Biochemist: Which surface does this minibinder cover on its target, the signal transducer and activator of transcription 3-like protein from Euteleostomi?

The target sequence is MGLRENMAGKGFSFWVWLDNIIDLVKKYILALWNEGYIMGFISKERERAILSTKPPGTFLLRFSESSKEGGVTFTWVEKDISGKTQIQSVEPYTKQQLNNMSFAEIIMGYKIMDATNILVSPLVYLYPDIPKEEAFGKYCRPESQEHPEADPEDLELQVRSF

The starting binder is SFNLSEDIEYIREILKSEEKEGLKEAADRIEELLELLEKRVEDEDKKSAIQQLRSFLKDMKKLIGEMPPKIIVENFVIFLEFIQVFFGNV

Co-folded model of the target and the binder:
């Protein structure tokens, strides 16, 4: 019966995984889901297919099926040194990690080291073509811990500051 | 427009009795909601997830009267939360 079926080749119940994904979305990323920013249930195969047609910096958000606890991840397009399109992913973010840092702030602050040893922001456009600042900027505010006199017109690097 | 919140609350109310007839009615109403969502959703990946849940629901309906009512209710609540969380603003 369906309640006892395991996810193919992973040794855990789809039902347990789904319950954990529901909890993750409800507690940590519900606003992003309601905006329509998370594709969610897309397979890795379909993810690769739709991203392969997109310019470098295009990324999407999906649920991870790698463990029964679930998680959310992003996958993005880049070009390697030969000009060939590559599809990259991160290790899934778990509920424990999302409890410590919002997914929007993780996305906005994500950096990698390029070949010239310079930190760059590989995430540029939320699939299909929404600039990430437009999608996520409103969810990334400075969290002043009891400093209400801060000048509201000051420039602040909120995505990188914790 | 379609209001899932009213339908979900009605099903939650039916589930409170934990009676066999109420569980059967709740299963039928959940199936109707999943069928409606499957027809409205254009996203093939979301449609596939709904189809998988419809299959699980068919299995659960066979267990009404066979398993403790509280266990059946707990599983039906997962169906309702799926609908509410992932489709509550459709």
């Amino acid at each position: 019966m369906g309640l006892r079926e395991n996810m193919a080749g992973k040794g855990f119940s789809f039902w347990v995984w789904l319950d954990n994904i529901i909890d993750l979305v409800k507690k940590y990323i519900l606003a992003l889901w309601n905006e329509g920013y998370i594709m969610g249930f897309i397979s890795k195969e379909r993810e690769r297919a739709i991203l392969s047609t997109k310019p470098p910096g295009t990324f999407l958000l999906r649920f991870s099926e790698s463990s029964k606890e679930g998680g959310v991840t992003f996958t993005w397009v880049e070009k390697d040194i030969s000009g060939k399109t590559q599809i990259q992913s991160v290790e899934p973010y778990t509920k424990q990690q999302l409890n410590n840092m919002s997914f929007a702030e993780i996305i906005m602050g994500y950096k990698i080291m390029d070949a010239t040893n310079i930190l760059v922001s590989p995430l540029v456009y939320l699939y299909p073509d929404i600039p990430k600042e437009e999608a996520f900027g409103k969810y990334c505010r400075p969290e002043s811990q009891e400093h209400p006199e801060a000048d509201p017109e000051d420039l602040e690097l909120q995505v990188r500051s914790f | 427009s379609f209001n899932l919140s009213e339908d979900i609350e009605y099903i939650r109310e039916i589930l409170k009795s934990e009676e066999k007839e109420g569980l059967k009615e709740a299963a039928d109403r959940i199936e109707e909601l999943l069928e409606l969502l499957e027809k409205r959703v254009e996203d093939e990946d979301k449609k596939s997830a709904i189809q998988q849940l419809r299959s699980f629901l068919k299995d659960m309906k066979k267990l009404i009267g066979e398993m403790p009512p509280k266990i059946i209710v707990e599983n039906f609540v997962i169906f309702l939360e799926f609908i509410q969380v992932f489709f509550g603003n459709v």

Structural biologist: A largely helical, hydrophobic patch including the target's L3, F14, W15, L18, I22, W33 and F41, with charged residues such as R4, D19, K26 and R46 around it. The binder meets it with helices 3 and 4. All structures and effects here are predictions and may not match real binding.

Biochemist: What does the binder mutation D59E do?

Structural biologist: Predicted affinity falls sharply. D59, in helix 3, has no stable target contact, and the candidate cannot be placed reliably. The contacts don't explain why a slightly longer acid costs so much.

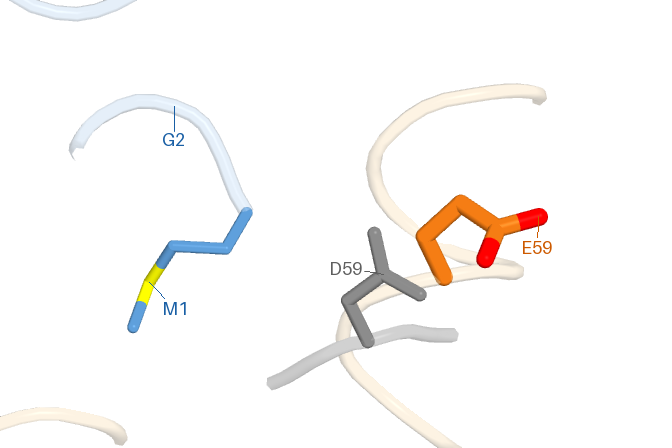
D59E near target M1 and G2, with the old side chain gray, the new one orange and target residues blue. Only one of the repeated predictions is pictured each time, with dashes for its possible hydrogen bonds; the text counts only contacts that most of the models share.

Biochemist: And L23A, in helix 2?

Structural biologist: Again, a steep fall in predicted affinity. L23 makes no lasting contact with the target, and the binding mode becomes uncertain, so the interface offers no explanation.

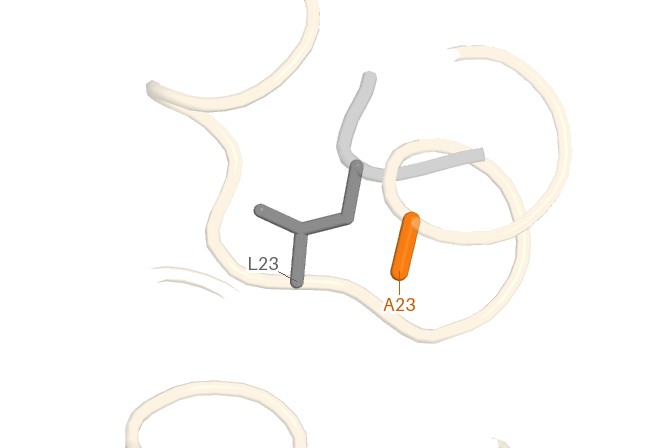
L23A, with no target residue near enough to draw.

Biochemist: What about F86M, in helix 4?

Structural biologist: Predicted affinity falls a long way. F86 nestles among target I22, V25, W33, F41 and F63, and its backbone hydrogen-bonds to W33. With methionine, no dependable complex emerges. A flexible chain probably fills this pocket less well than a flat ring.

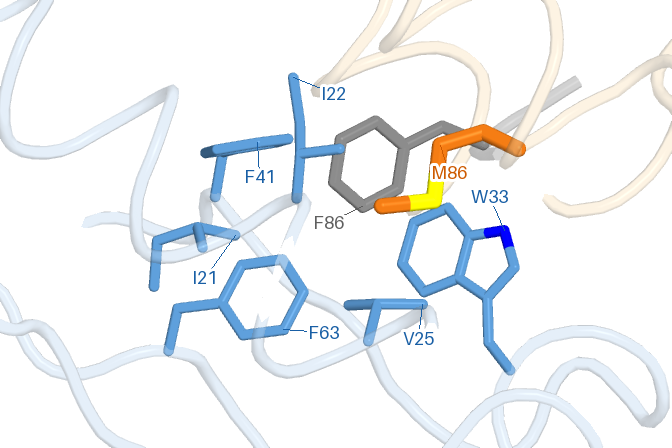
F86M among target I22, V25, W33, F41 and F63.

Biochemist: Suppose D59E comes with E81R?

Structural biologist: The pair brings a large fall in predicted affinity and an uncertain placement. E81, in helix 4, lies near the target's like-charged D19 but forms a salt bridge with K26. Arginine would reverse both relationships, but D59E alone does similar damage, so its effect is unclear.

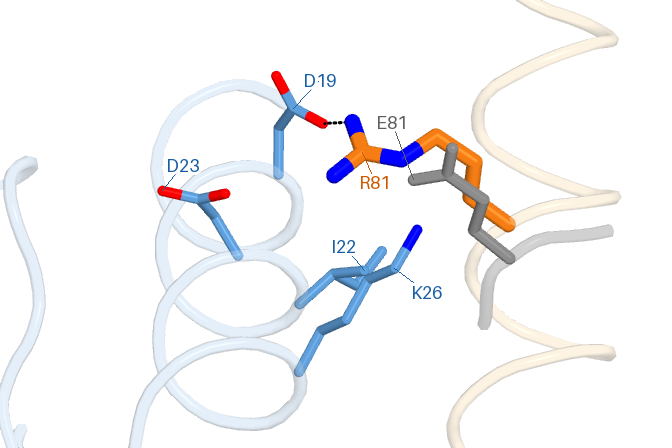
E81R beside target D19, I22, D23 and K26.

Biochemist: How does M60L fare?

Structural biologist: Predicted affinity falls. M60, in helix 3, touches target L3, whereas leucine holds no target contact and the binder's F56 picks up L3. The shorter, branched chain may lack the necessary reach.

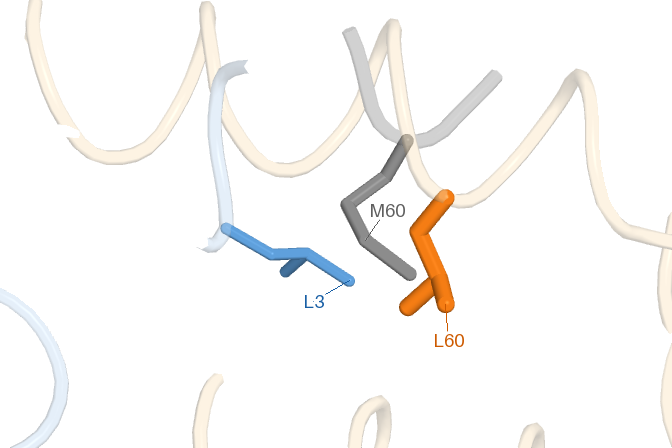
M60L beside target L3.

Biochemist: And A49I with F82L?

Structural biologist: Predicted affinity falls here too, with no trustworthy model of the complex. A49 in helix 3 rests against target F41, and F82 in helix 4 against L18 and F41. Losing the ring or adding a branched chain could each disturb that packing.

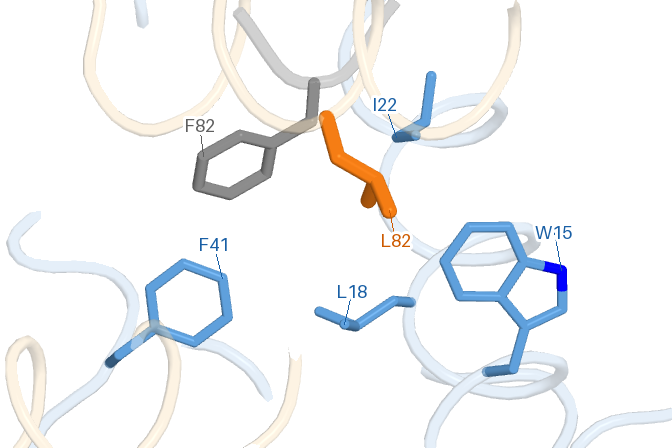
F82L near target W15, L18, I22 and F41.

Biochemist: What happens with F56E and M60E, both in helix 3?

Structural biologist: Predicted affinity rises, and this candidate becomes the current lead. Previously F56 lay against target W15, and M60 against L3. Now both glutamates form salt bridges with R4. E56 also hydrogen-bonds to the backbone of L3 and R4 and touches F14, while E60 leans on W15. Acids plausibly suit this positively charged edge, but neither earns the credit alone, and contacts shift elsewhere too, with the binder's F86 losing target F41.

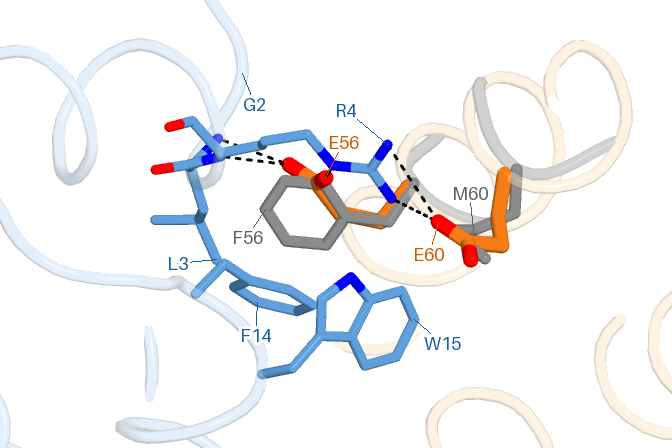
F56E and M60E near target L3, R4, F14 and W15, with the old binder laid onto the new pose.

Biochemist: On that lead, what does I78F do?

Structural biologist: It makes predicted affinity fall steeply. I78, in helix 4, fits against target W15, L18 and D19, while phenylalanine leaves the binding mode unresolved. The ring may be too bulky for that space.

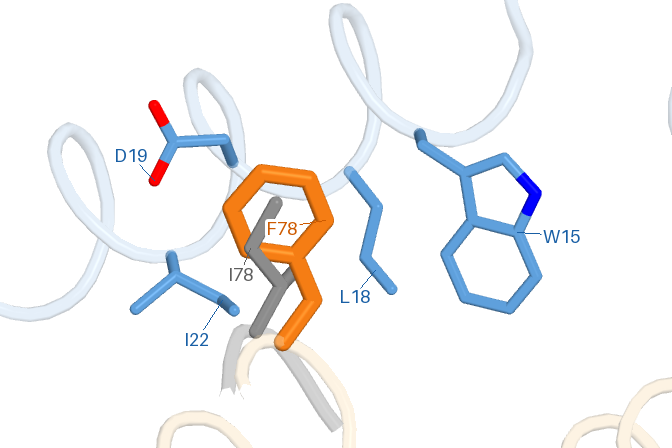
I78F against target W15, L18, D19 and I22.

Biochemist: How about reversing a charge with D59R?

Structural biologist: Predicted affinity falls. In this lead, D59 only grazes target R4. Arginine lies against R4 and gains a salt bridge to E5, while the binder's Q52 loses L3. Bringing positive charges together may outweigh the new bridge.

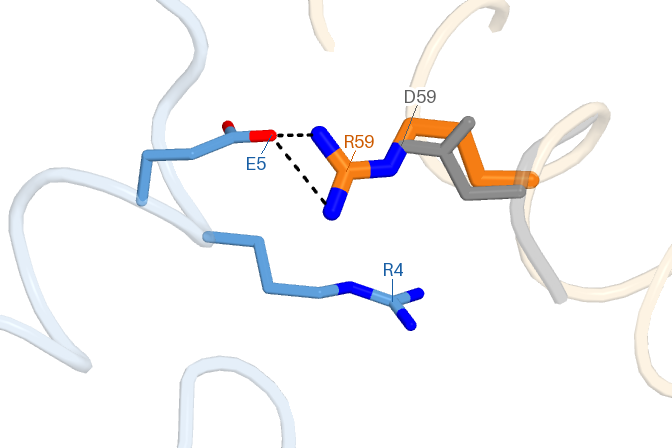
D59R beside target R4 and E5.

Biochemist: And N75Q with F86Y, in helix 4?

Structural biologist: Together they make predicted affinity fall. Q75 touches target W15 just as N75 does. Y86 keeps W33, gains F41 and hydrogen-bonds to the backbone of M39, but gives up I22, V25, F63 and the backbone bond to W33. The hydroxyl may draw the ring out of its pocket, though N75Q could contribute.

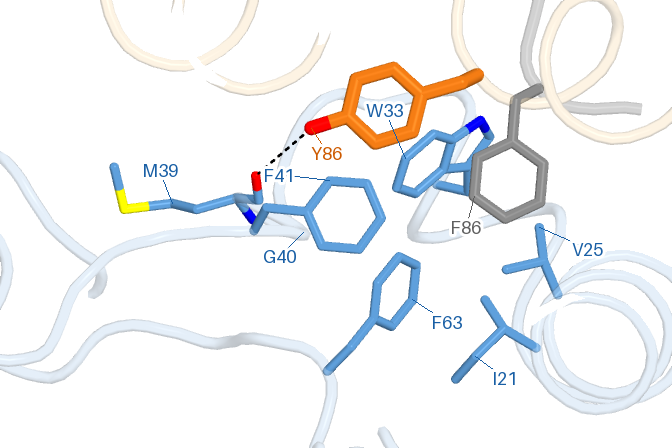
F86Y near target V25, W33, M39, F41 and F63.

Biochemist: What comes of L53E with E56A?

Structural biologist: A heavy fall in predicted affinity, and no reliable placement. Alanine cannot reproduce E56's salt bridge to target R4 or its reach to F14. L53 has no firm contact in this lead, but a glutamate there puts charge near a hydrophobic patch. Either could be responsible.

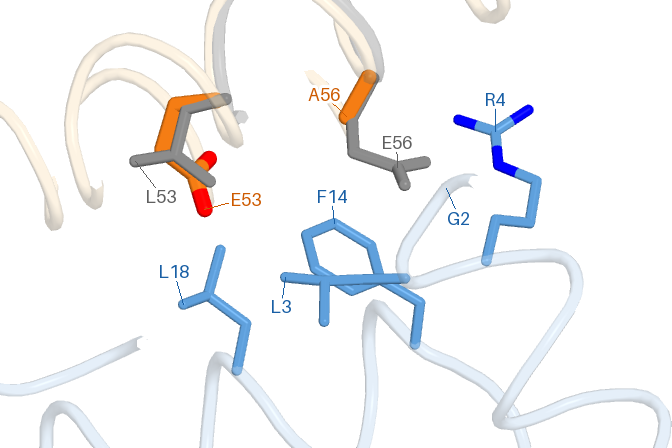
E56A and L53E near target L3, R4, F14 and L18, with the variant laid onto the earlier pose.

Biochemist: And K46D with N75D?

Structural biologist: Predicted affinity falls markedly. K46, in helix 3, lies against target W33, a contact aspartate loses. D75 keeps W15 and adds a salt bridge to R4, while the binder's E56 loses its hydrogen bond to L3. Lysine's long chain may matter against the tryptophan ring, but the mutations aren't separated.

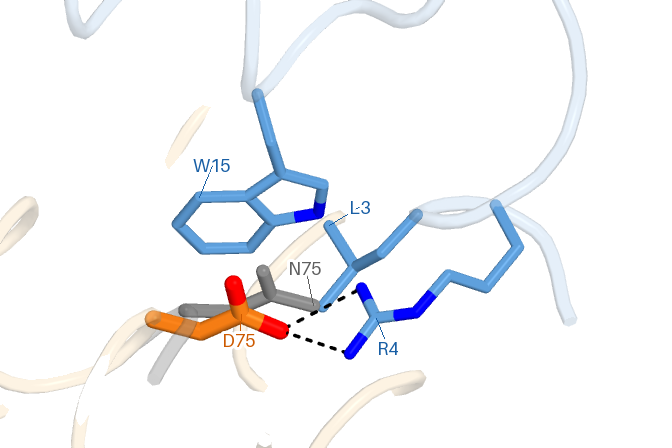
N75D near target L3, R4 and W15.

Biochemist: What about L23A combined with F79L?

Structural biologist: Predicted affinity rises, so both carry forward into the current lead. Position 23 still has no stable target contact. In helix 4, L79 touches target W15 as F79 does, and the binder's E60 gains a hydrogen bond to W15. The smaller side chain may let that tryptophan settle better. Since L23A alone hurts the starting binder, its effect seems to depend on context.

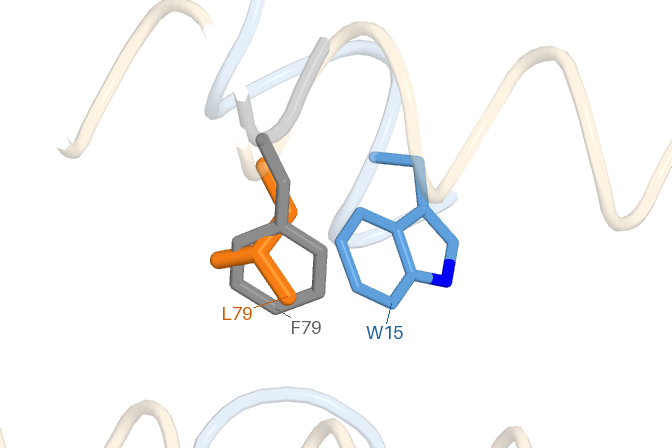
F79L beside target W15.

Biochemist: What does E56Y do from there?

Structural biologist: Predicted affinity holds about level, and the lead stays. Tyrosine gives up the salt bridge and hydrogen bonds around target L3 and R4, but lies against R4, F14 and W15. Packing seems to compensate for the lost polar contacts.

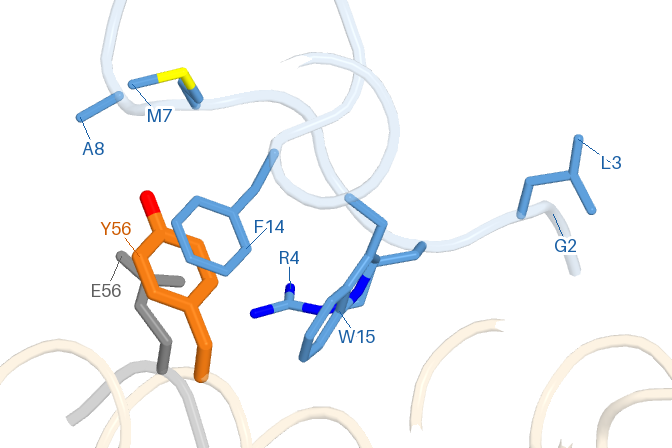
E56Y near target L3, R4, F14 and W15.

Biochemist: And E56M?

Structural biologist: There is little change in predicted affinity, so E56 remains. Methionine also loses the polar contacts while still touching target R4 and F14. That suggests reach matters more than charge at this position.

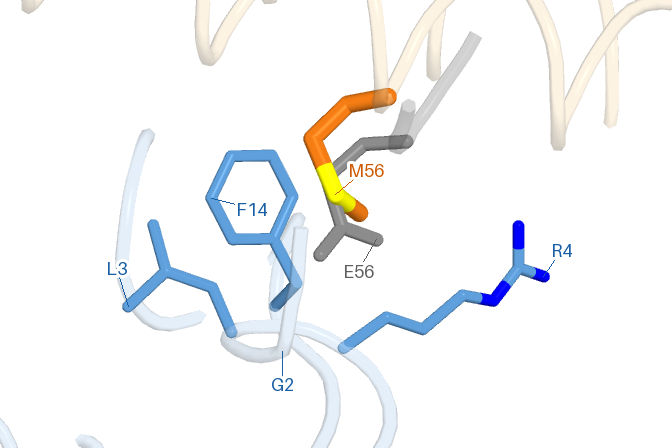
E56M near target L3, R4 and F14.

Biochemist: How does A49F fare?

Structural biologist: Predicted affinity rises, making this the current lead. Alanine reaches only target F41, whereas phenylalanine touches L3, F14, W17, L18 and F41. The ring appears to fill a hydrophobic hollow that a methyl group leaves open. The binder's F86 also regains F41.

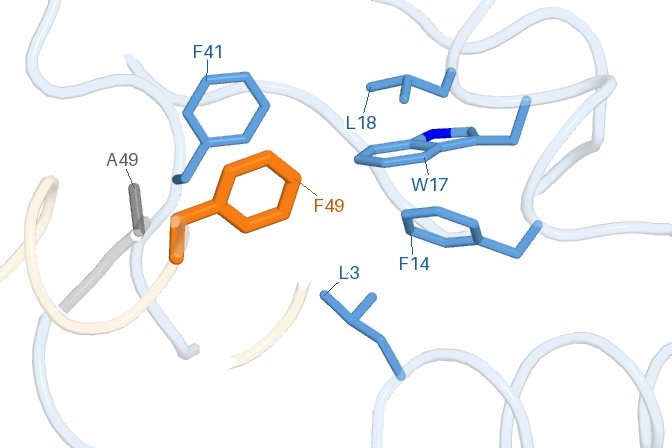
A49F among target L3, F14, W17, L18 and F41.

Biochemist: And E18G with D59E?

Structural biologist: Predicted affinity is essentially unchanged, and neither is kept. Binder position 18, in a loop, has no stable target contact either way. D59 now forms a salt bridge with target R4, which E59 trades for simple contact. The starting binder's steep penalty for D59E doesn't recur in this combination.

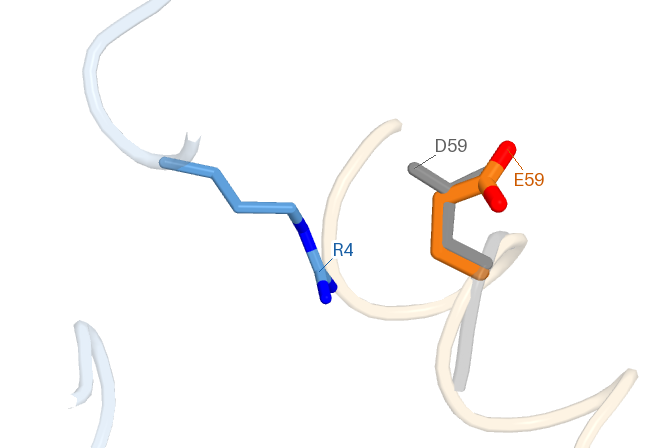
D59E beside target R4.

Biochemist: Which design is best overall?

Structural biologist: The one carrying L23A, A49F, F56E, M60E and F79L. Its predicted affinity is far above the start's, and its interface is modelled with confidence.

Its sequence is SFNLSEDIEYIREILKSEEKEGAKEAADRIEELLELLEKRVEDEDKKSFIQQLRSELKDEKKLIGEMPPKIIVENFVILLEFIQVFFGNV

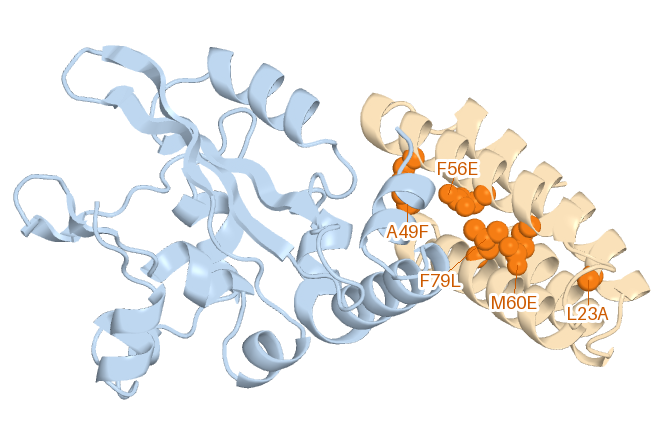
The final complex, with the target pale blue, the binder pale orange and the side chains that differ from the start as orange spheres.

Biochemist: So what does this target want from a binder?

Structural biologist: The predictions favor phenylalanine at binder position 49, reaching target F14, W17, L18 and F41, and at 86, in the pocket by W33 and F63. Between them, F82 covers target L18, I22 and F41. Around the target's W15, they favor moderately sized aliphatic residues, I78 and L79, though the evidence for L79 comes from a pair.

Near target R4, they favor acids at binder positions 59 and 60 and a long side chain at 56, where glutamate, tyrosine and methionine perform alike. The best design also keeps K46 against target W33, and salt bridges from D45 and E81 to target R46 and K26.

They disfavor methionine at 86, phenylalanine at 78, leucine at 60 and arginine at 59. Tyrosine at 86, aspartate at 46 and alanine at 56 are suspect, but appear only alongside other mutations. An added salt bridge does not guarantee higher predicted affinity.